The target is DevR, also called DosR, a bacterial transcriptional regulatory protein. The site is a mostly helical patch of proline, alanine, valine and leucine, edged with charged residues. A 63-residue minibinder lies against it using its second and third helices.

Target sequence: MSDPKTKSSSSFAIRIAIVDDHPAVREGLALLLHPKGIVVCAEAGSCEEALPAVLREKPDVVLVDLSLGSEDGTALLEKLHNNHFPSLVYSMYEDGRKITDAFLAGAQGYVTKREVHGVLVHAIAEVAQGRRYVSPRAAVALAEYAVSRPKDNPLTELSVQEQQVYRLLEQGKSTRSIAEAMGISVRTVESYCERICVKLDLEGMRALRIFAESHHSEFR

Starting binder: MDEESKRNLLEAIGYLLERLGPDDPEAIAFVFLRDAAGAATDEDWERIQRVIISALMDAVEAQ

This is the structural model for those sequences.
């Protein structure tokens, strides 16, 4: 490895893809980022357009707006993660549940649209270097969410990955479908299910499925 | 908020992190909060203060 400074950023432009269904927003972001040495090498207006463009252009970071049409973009985040492209979410959503869901889907960073002008360049640089980044507003929302959850509710004792497995069980998903959605093995999903059973004091997978499906409306 | 108050709040995060396990969602969130604080606005700092105080009160009650 030669000079890390030369390898990491200062001698090479960071190349990004922008996924946002508003052309004017994409143009405004490009104008903001170009003077900072960040090259927009791909643009996509939809999830369907995004992955092919990313695979072709191989950006360092994929900037994703979660408000893509009727879906919030988490499926795209999962596909980018599975293909080893770091994603940075920029979003109008400032609540801890949404931010948690983005990281569960594989996002490496999260900034709010209110903060874009102040932090976006730095966030891109952090994610391009393989570090996670959470903007101040998003970090506060995460902390608020974590602190305000009831401590005596056994569902709050589930780890981040266990919560993701639990939510997919609530939807009636099979163990194989959960494994595919999370990009992990079926055996790993079974391990998470075992830990969920212990934490919820349930006697095995059948009891867990019954519990999750009958308590579906209690998760807000 | 003045700079001394901000430093005191960051020290409080350190105290909370020592009491929490590294996989605790609260600990994970506080690590992100500590790391983001340098770019926080005055409005953000007001919210940071409230969440830290809430967590400190919870820690006192757990003893």
């Amino acid at each position: 490895m030669s000079d890390p400074k030369t390898k990491s950023s200062s001698s090479f432009a960071i190349r990004i893809a922008i996924v946002d269904d508003h052309p004017a927003v994409r143009e405004g972001l490009a104008l903001l980022l170009h003077p900072k040495g960040i090259v927009v090498c791909a643009e996509a207006g939809s999830c369907e357009e995004a992955l092919p463009a990313v695979l072709r252009e191989k950006p360092d970071v994929v900037l994703v707006d979660l408000s893509l049409g009727s879906e919030d973009g988490t499926a795209l985040l999962e596909k980018l993660h599975n293909n080893h492209f770091p994603s940075l979410v920029y979003s109008m959503y400032e609540d801890g549940r949404k931010i948690t869901d983005a990281f569960l889907a594989g996002a490496q960073g999260y900034v709010t649209k209110r903060e874009v002008h102040g932090v976006l360049v730095h966030a891109i640089a952090e994610v391009a270097q393989g570090r996670r980044y959470v903007s101040p507003r998003a970090a506060v929302a995460l902390a608020e969410y974590a602190v305000s959850r009831p401590k005596d509710n056994p569902l709050t004792e589930l780890s981040v990955q266990e919560q993701q497995v639990y939510r997919l069980l609530e939807q009636g998903k099979s163990t194989r479908s959960i494994a595919e959605a999370m990009g992990i093995s079926v055996r790993t999903v079974e391990s998470y299910c075992e830990r969920i059973c212990v934490k919820l004091d349930l006697e095995g997978m059948r009891a867990l499925r019954i519990f999750a499906e009958s308590h579906h409306s209690e998760f807000r | 908020m003045d700079e001394e108050s901000k430093r005191n709040l960051l020290e409080a995060i350190g105290y909370l992190l020592e009491r929490l396990g590294p996989d605790d969602p609260e600990a994970i969130a506080f690590v992100f909060l500590r790391d983001a604080a340098g770019a926080a606005t005055d409005e953000d700092w007001e919210r940071i203060q409230r969440v830290i105080i809430s967590a400190l009160m919870d820690a006192v009650e757990a003893q």

All structures and binding effects here are computed, and none are measured. Each round changes the current lead, which at first is the starting binder.

## Round 1: positions 26, 29, 36 and 47

The changes are E to D at position 26, A to I at positions 29 and 36, and R to H at position 47. Predicted affinity falls. In the lead, binder E26 and R47 form salt bridges with target K151 and E144, while both alanines rest on nonpolar residues. The variant cannot be placed reliably, so lost charge pairing and crowding are only possible causes.

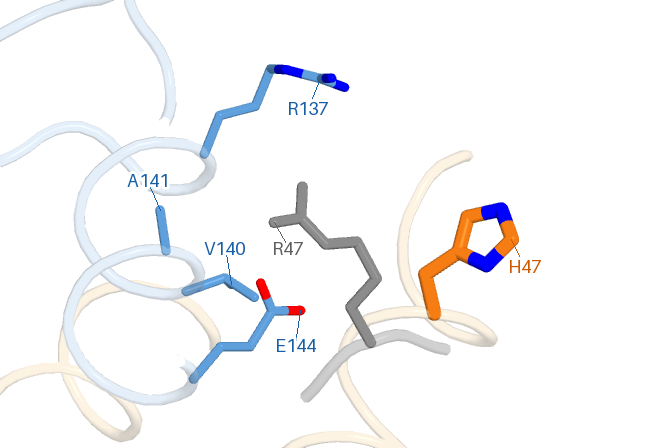
R to H at position 47, overlaid on the earlier pose, with the old side chain gray, the new one orange, and target R137, V140 and E144 blue. Dashes in these pictures mark polar contacts in a single prediction; some don't hold up in repeat predictions, and the text doesn't count them.

## Round 2: positions 33, 40, 48 and 54

This round combines L to T at position 33, A to V at 40, I to F at 48 and S to V at 54. It underperforms in silico. Binder L33 and I48 originally share target V140, a contact that a polar threonine or bulky ring might disturb, though the new arrangement is uncertain.

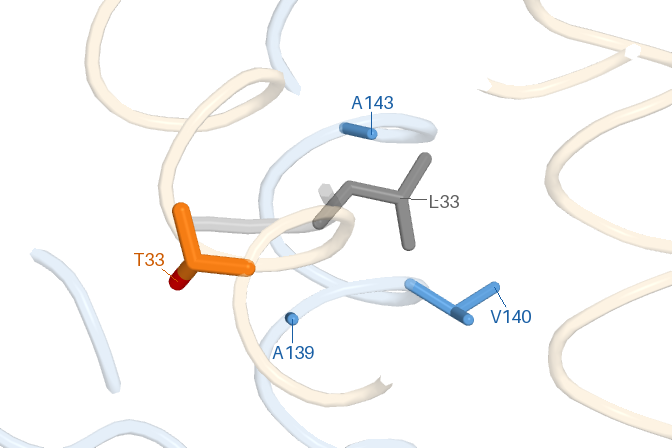
L to T at position 33, overlaid on the earlier pose beside target A139, V140 and A143.

## Round 3: positions 26 and 30

Pairing E to I at position 26 with F to A at position 30 is expected to hurt. The binder gives up the charge that meets target K151 and the ring that covers target V147. No dependable structure emerges, and either loss could be responsible.

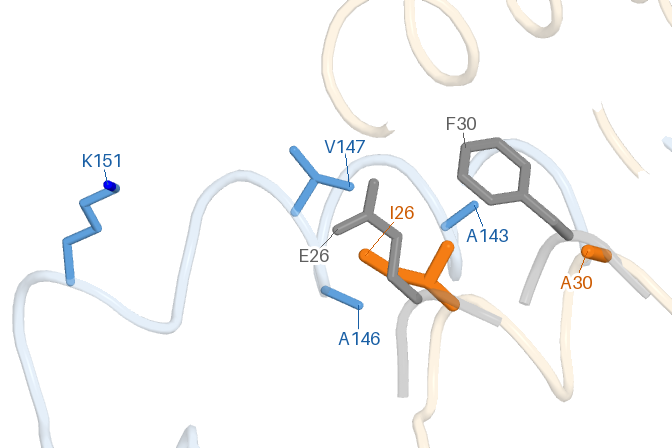
E to I at position 26 and F to A at position 30, near target A146, V147 and K151.

## Round 4: positions 32, 40, 44 and 47

Next come F to L at position 32, A to T at 40, D to P at 44 and R to F at 47. The result is inferior by the score. Its contacts are unresolved, but it removes the ring lying against target R132, V134 and L142, along with the charge paired with target E144. Proline may also unsettle the binder's third helix.

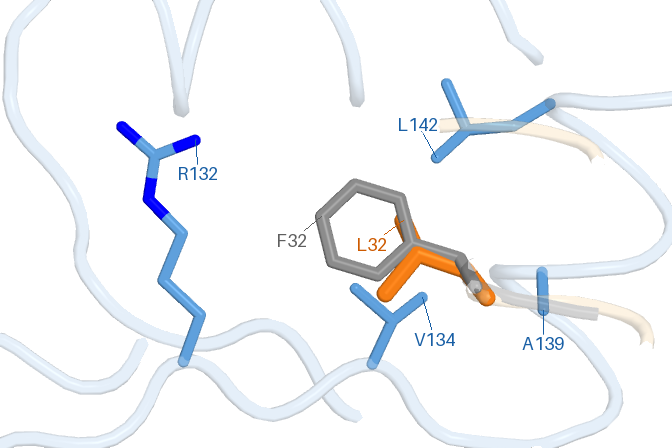
F to L at position 32, overlaid on the earlier pose beside target R132, V134 and L142.

## Round 5: positions 29, 39, 44 and 47

With A to I at position 29, A to L at 39, D to I at 44 and R to N at 47, predicted affinity falls. Binder D44 and R47 sit near like charges, target E115 and R137, but R47 also pairs with target E144. Losing that bridge might outweigh any relief from repulsion, although the variant's placement is too uncertain to tell.

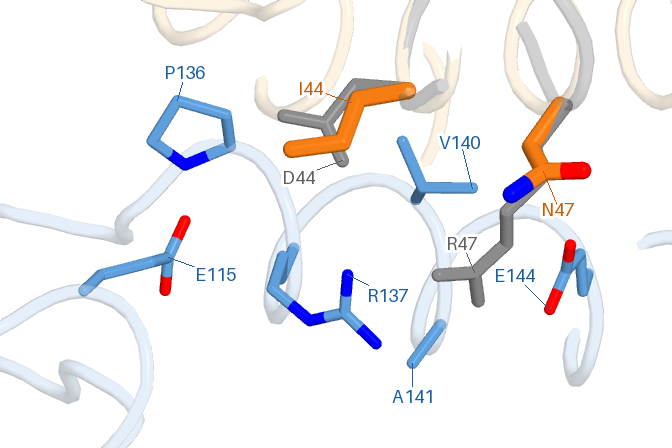
R to N at position 47 and D to I at position 44, overlaid on the earlier pose near target E115, R137 and E144.

## Round 6: position 39

A to F at position 39 outperforms the starting binder in silico and becomes the current lead. Alanine, at the end of the second helix, touches only target P136. Phenylalanine keeps that contact and reaches target V119 and H122, so the gain probably comes from burying more surface under its ring.

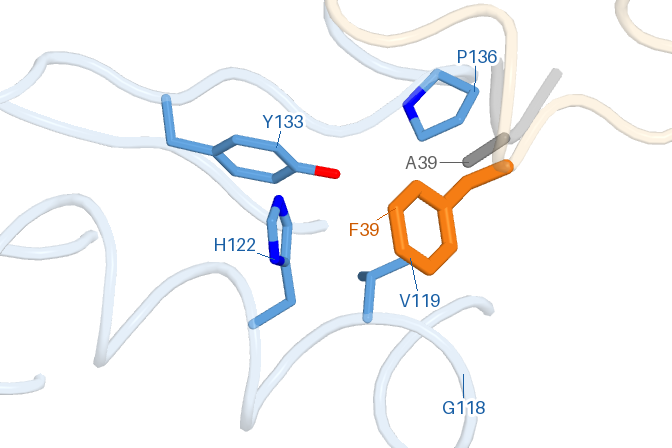
A to F at position 39, with target V119, H122 and P136.

## Round 7: positions 33 and 60

The changes are L to V at position 33 and V to E at position 60. Predicted affinity rises sharply, and both carry forward. Leucine contacts target A139 and V140, whereas valine here contacts just A139. Binder position 60 has no lasting target contact before or after. These contacts do not explain the gain, and neither change can take sole credit.

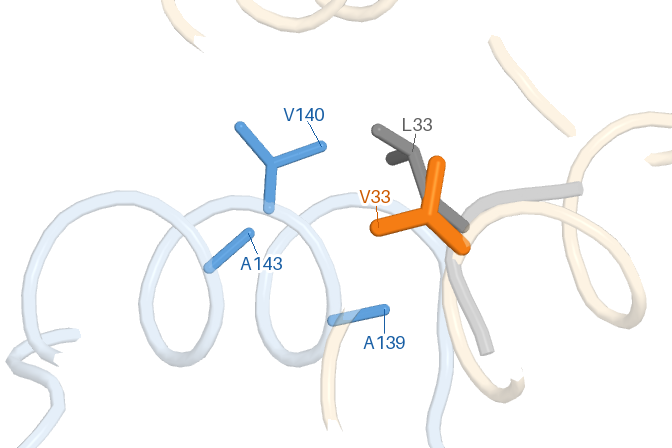
L to V at position 33, with target A139, V140 and A143.

## Round 8: position 36

A to F at position 36 is far inferior by the score. The alanine sits directly against target P136, and the variant has no trustworthy placement. There is probably too little room here for a ring.

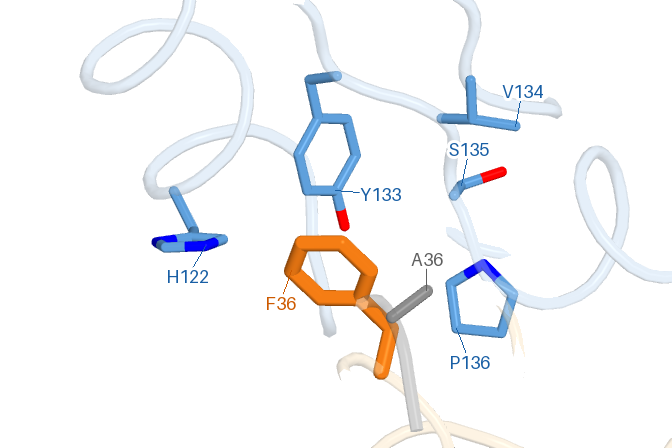
A to F at position 36, with target H122, Y133 and P136.

## Round 9: positions 26, 36, 53 and 54

This variant carries E to A at position 26, A to S at 36, I to K at 53 and S to R at 54. It is superior by the score and takes over as the current lead.

Binder A26 only grazes target A146 and V147, where glutamate made fuller contact, and S36 stays against target P136. The third helix now reaches another stretch of the target. Unlike the isoleucine it replaces, K53 engages target V198 and forms a salt bridge with E194. Where serine merely brushed target V147, R54 lies against V147 and V198 and hydrogen bonds to the backbone of K199, despite the target's positive R149 and K151 nearby.

Binder R50 also gains a bridge to target E203, while binder A55 and M57 meet target V147 and R195. The broader interface plausibly explains the gain, though no single change is isolated.

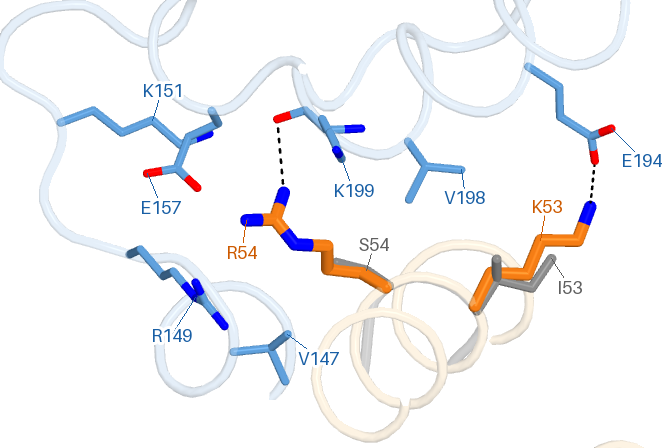
S to R at position 54 and I to K at position 53, with the old binder overlaid on the new pose near target V147, E194, V198 and K199.

## Round 10: position 33

V to M at position 33 leaves predicted affinity about level, so valine stays. In the current lead, valine touches target A139 and V140. Methionine adds A143, but binder D58 loses a bridge to target R149, and the two effects may cancel.

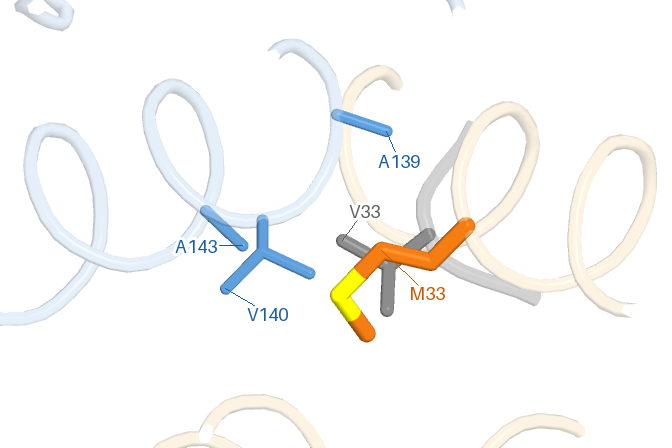
V to M at position 33, with target A139, V140 and A143.

## Round 11: positions 25, 30, 51 and 53

Together, P to L at position 25, F to W at 30, V to W at 51 and K to Y at 53 underperform heavily in silico. Binder V51 fits against target A143, E144 and V147, and binder F30 shares that surface, so two tryptophans may overcrowd it. Tyrosine also lacks the charge to pair with target E194. Without a reliable structure, both explanations are tentative.

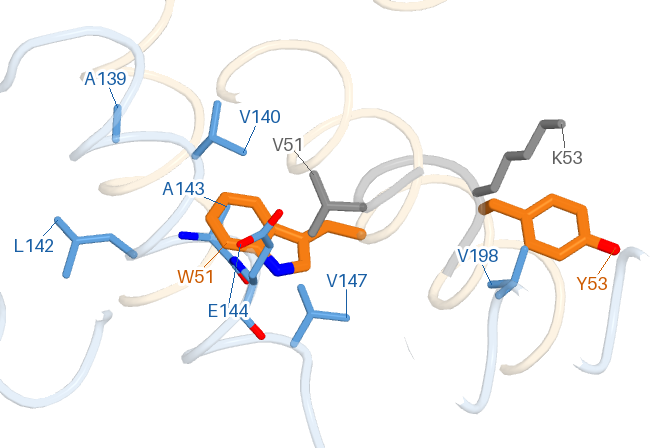
V to W at position 51 and K to Y at position 53, overlaid on the earlier pose near target A143, E144, V147 and V198.

## Round 12: positions 50 and 61

R to H at position 50 plus E to Q at position 61 is roughly a tie by the score, and the lead stands. Salt bridges to target E203 and K199 disappear, as does some packing by binder R54 and M57. These outer contacts seem to contribute little overall.

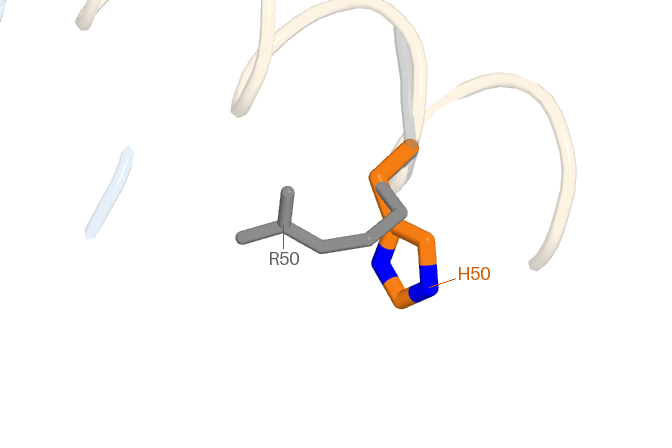
R to H at position 50, with the old binder overlaid on the new pose and no target residue close enough to draw.

## Round 13: position 30

On its own, F to W at position 30 is expected to hurt. Phenylalanine spans target A143 and V147, while tryptophan keeps only A143. Bridges to target E203 and R149 also go, along with binder R54's contact with target V198, suggesting that the larger ring shifts how the binder sits.

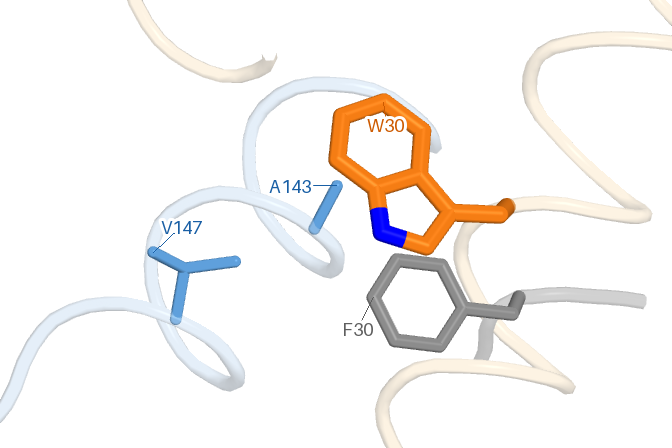
F to W at position 30, with target A143 and V147.

## Round 14: position 36

With S to E at position 36, predicted affinity falls. Glutamate keeps the contact with target P136, leans on Y133 and adds hydrogen bonds to H122 and Y133. Those bonds may not repay the cost of pulling a larger, charged side chain out of water into a tight space.

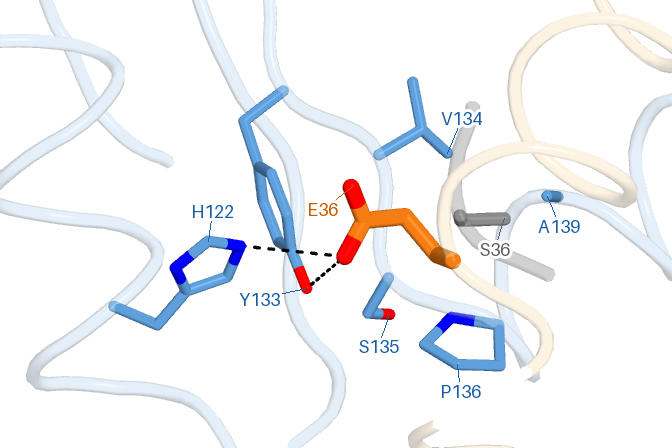
S to E at position 36, with target H122, Y133 and P136.

## Round 15: position 32

F to Y at position 32 performs about the same in silico and is not kept. Both rings lie against target R132 and V134, so the hydroxyl appears to be tolerated. Tyrosine adds a contact with target L142, while binder R50 loses its bridge to target E203.

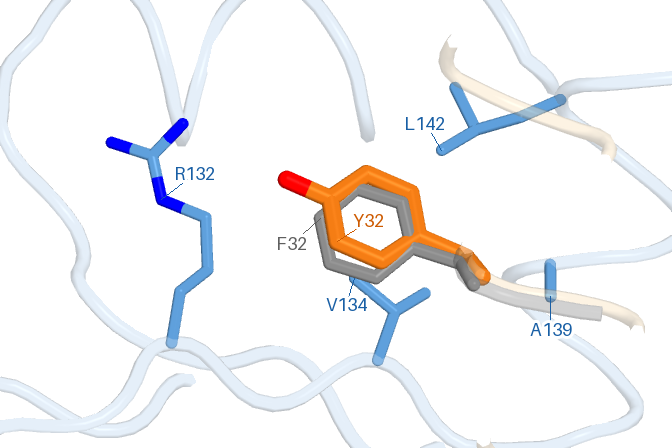
F to Y at position 32, with target R132, V134 and L142.

## Round 16: position 53

K to R at position 53 is expected to make little difference, and lysine stays. Arginine keeps the charge but loses steady contact with target E194 and V198, and binder R54 also leaves V198. The lysine's salt bridge therefore looks dispensable.

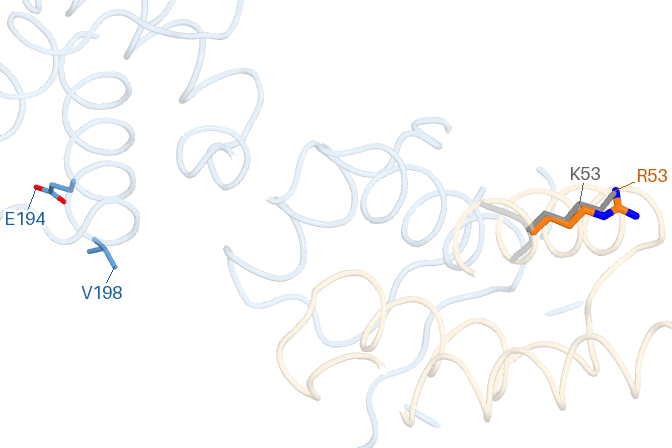
K to R at position 53, with target E194 and V198.

## What the predictions favor

The best design is the round 9 lead, whose predicted affinity is far above the starting binder's. It carries E to A at position 26, L to V at 33, A to S at 36, A to F at 39, I to K at 53, S to R at 54 and V to E at 60.

Final binder: MDEESKRNLLEAIGYLLERLGPDDPAAIAFVFVRDSAGFATDEDWERIQRVIKRALMDAEEAQ

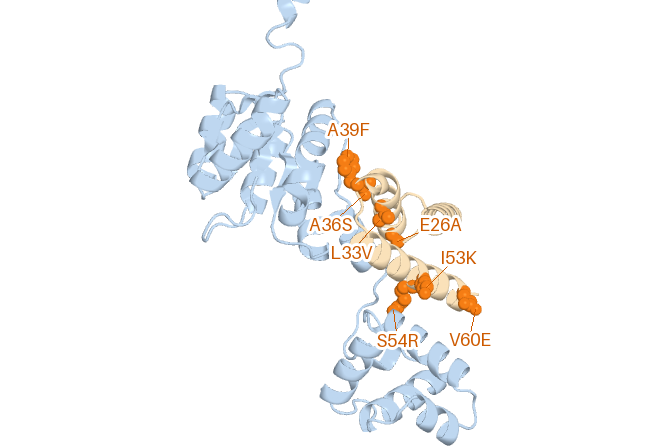
The final complex, with the target pale blue, the binder pale orange and side chains that differ from the start as orange spheres.

The predictions favor a closely fitted, largely nonpolar face over the target's P136 to V147 stretch. On the binder, that means phenylalanine at 39 to reach target V119 and H122, and a small alanine or serine at 36. Valine and methionine serve similarly at 33, as do phenylalanine and tyrosine at 32, while 30 prefers phenylalanine to tryptophan. Binder A29, I48 and V51 complete the core, with R47 bridging to target E144, although these four are only tested in combinations.

Long, positive side chains at binder positions 53 and 54 accompany a favorable extension toward target V198, but several salt bridges on that edge can go at little predicted cost. The clearest things to avoid are a bulky or acidic residue at 36 and tryptophan at 30, where the modelled fit seems to leave little spare room.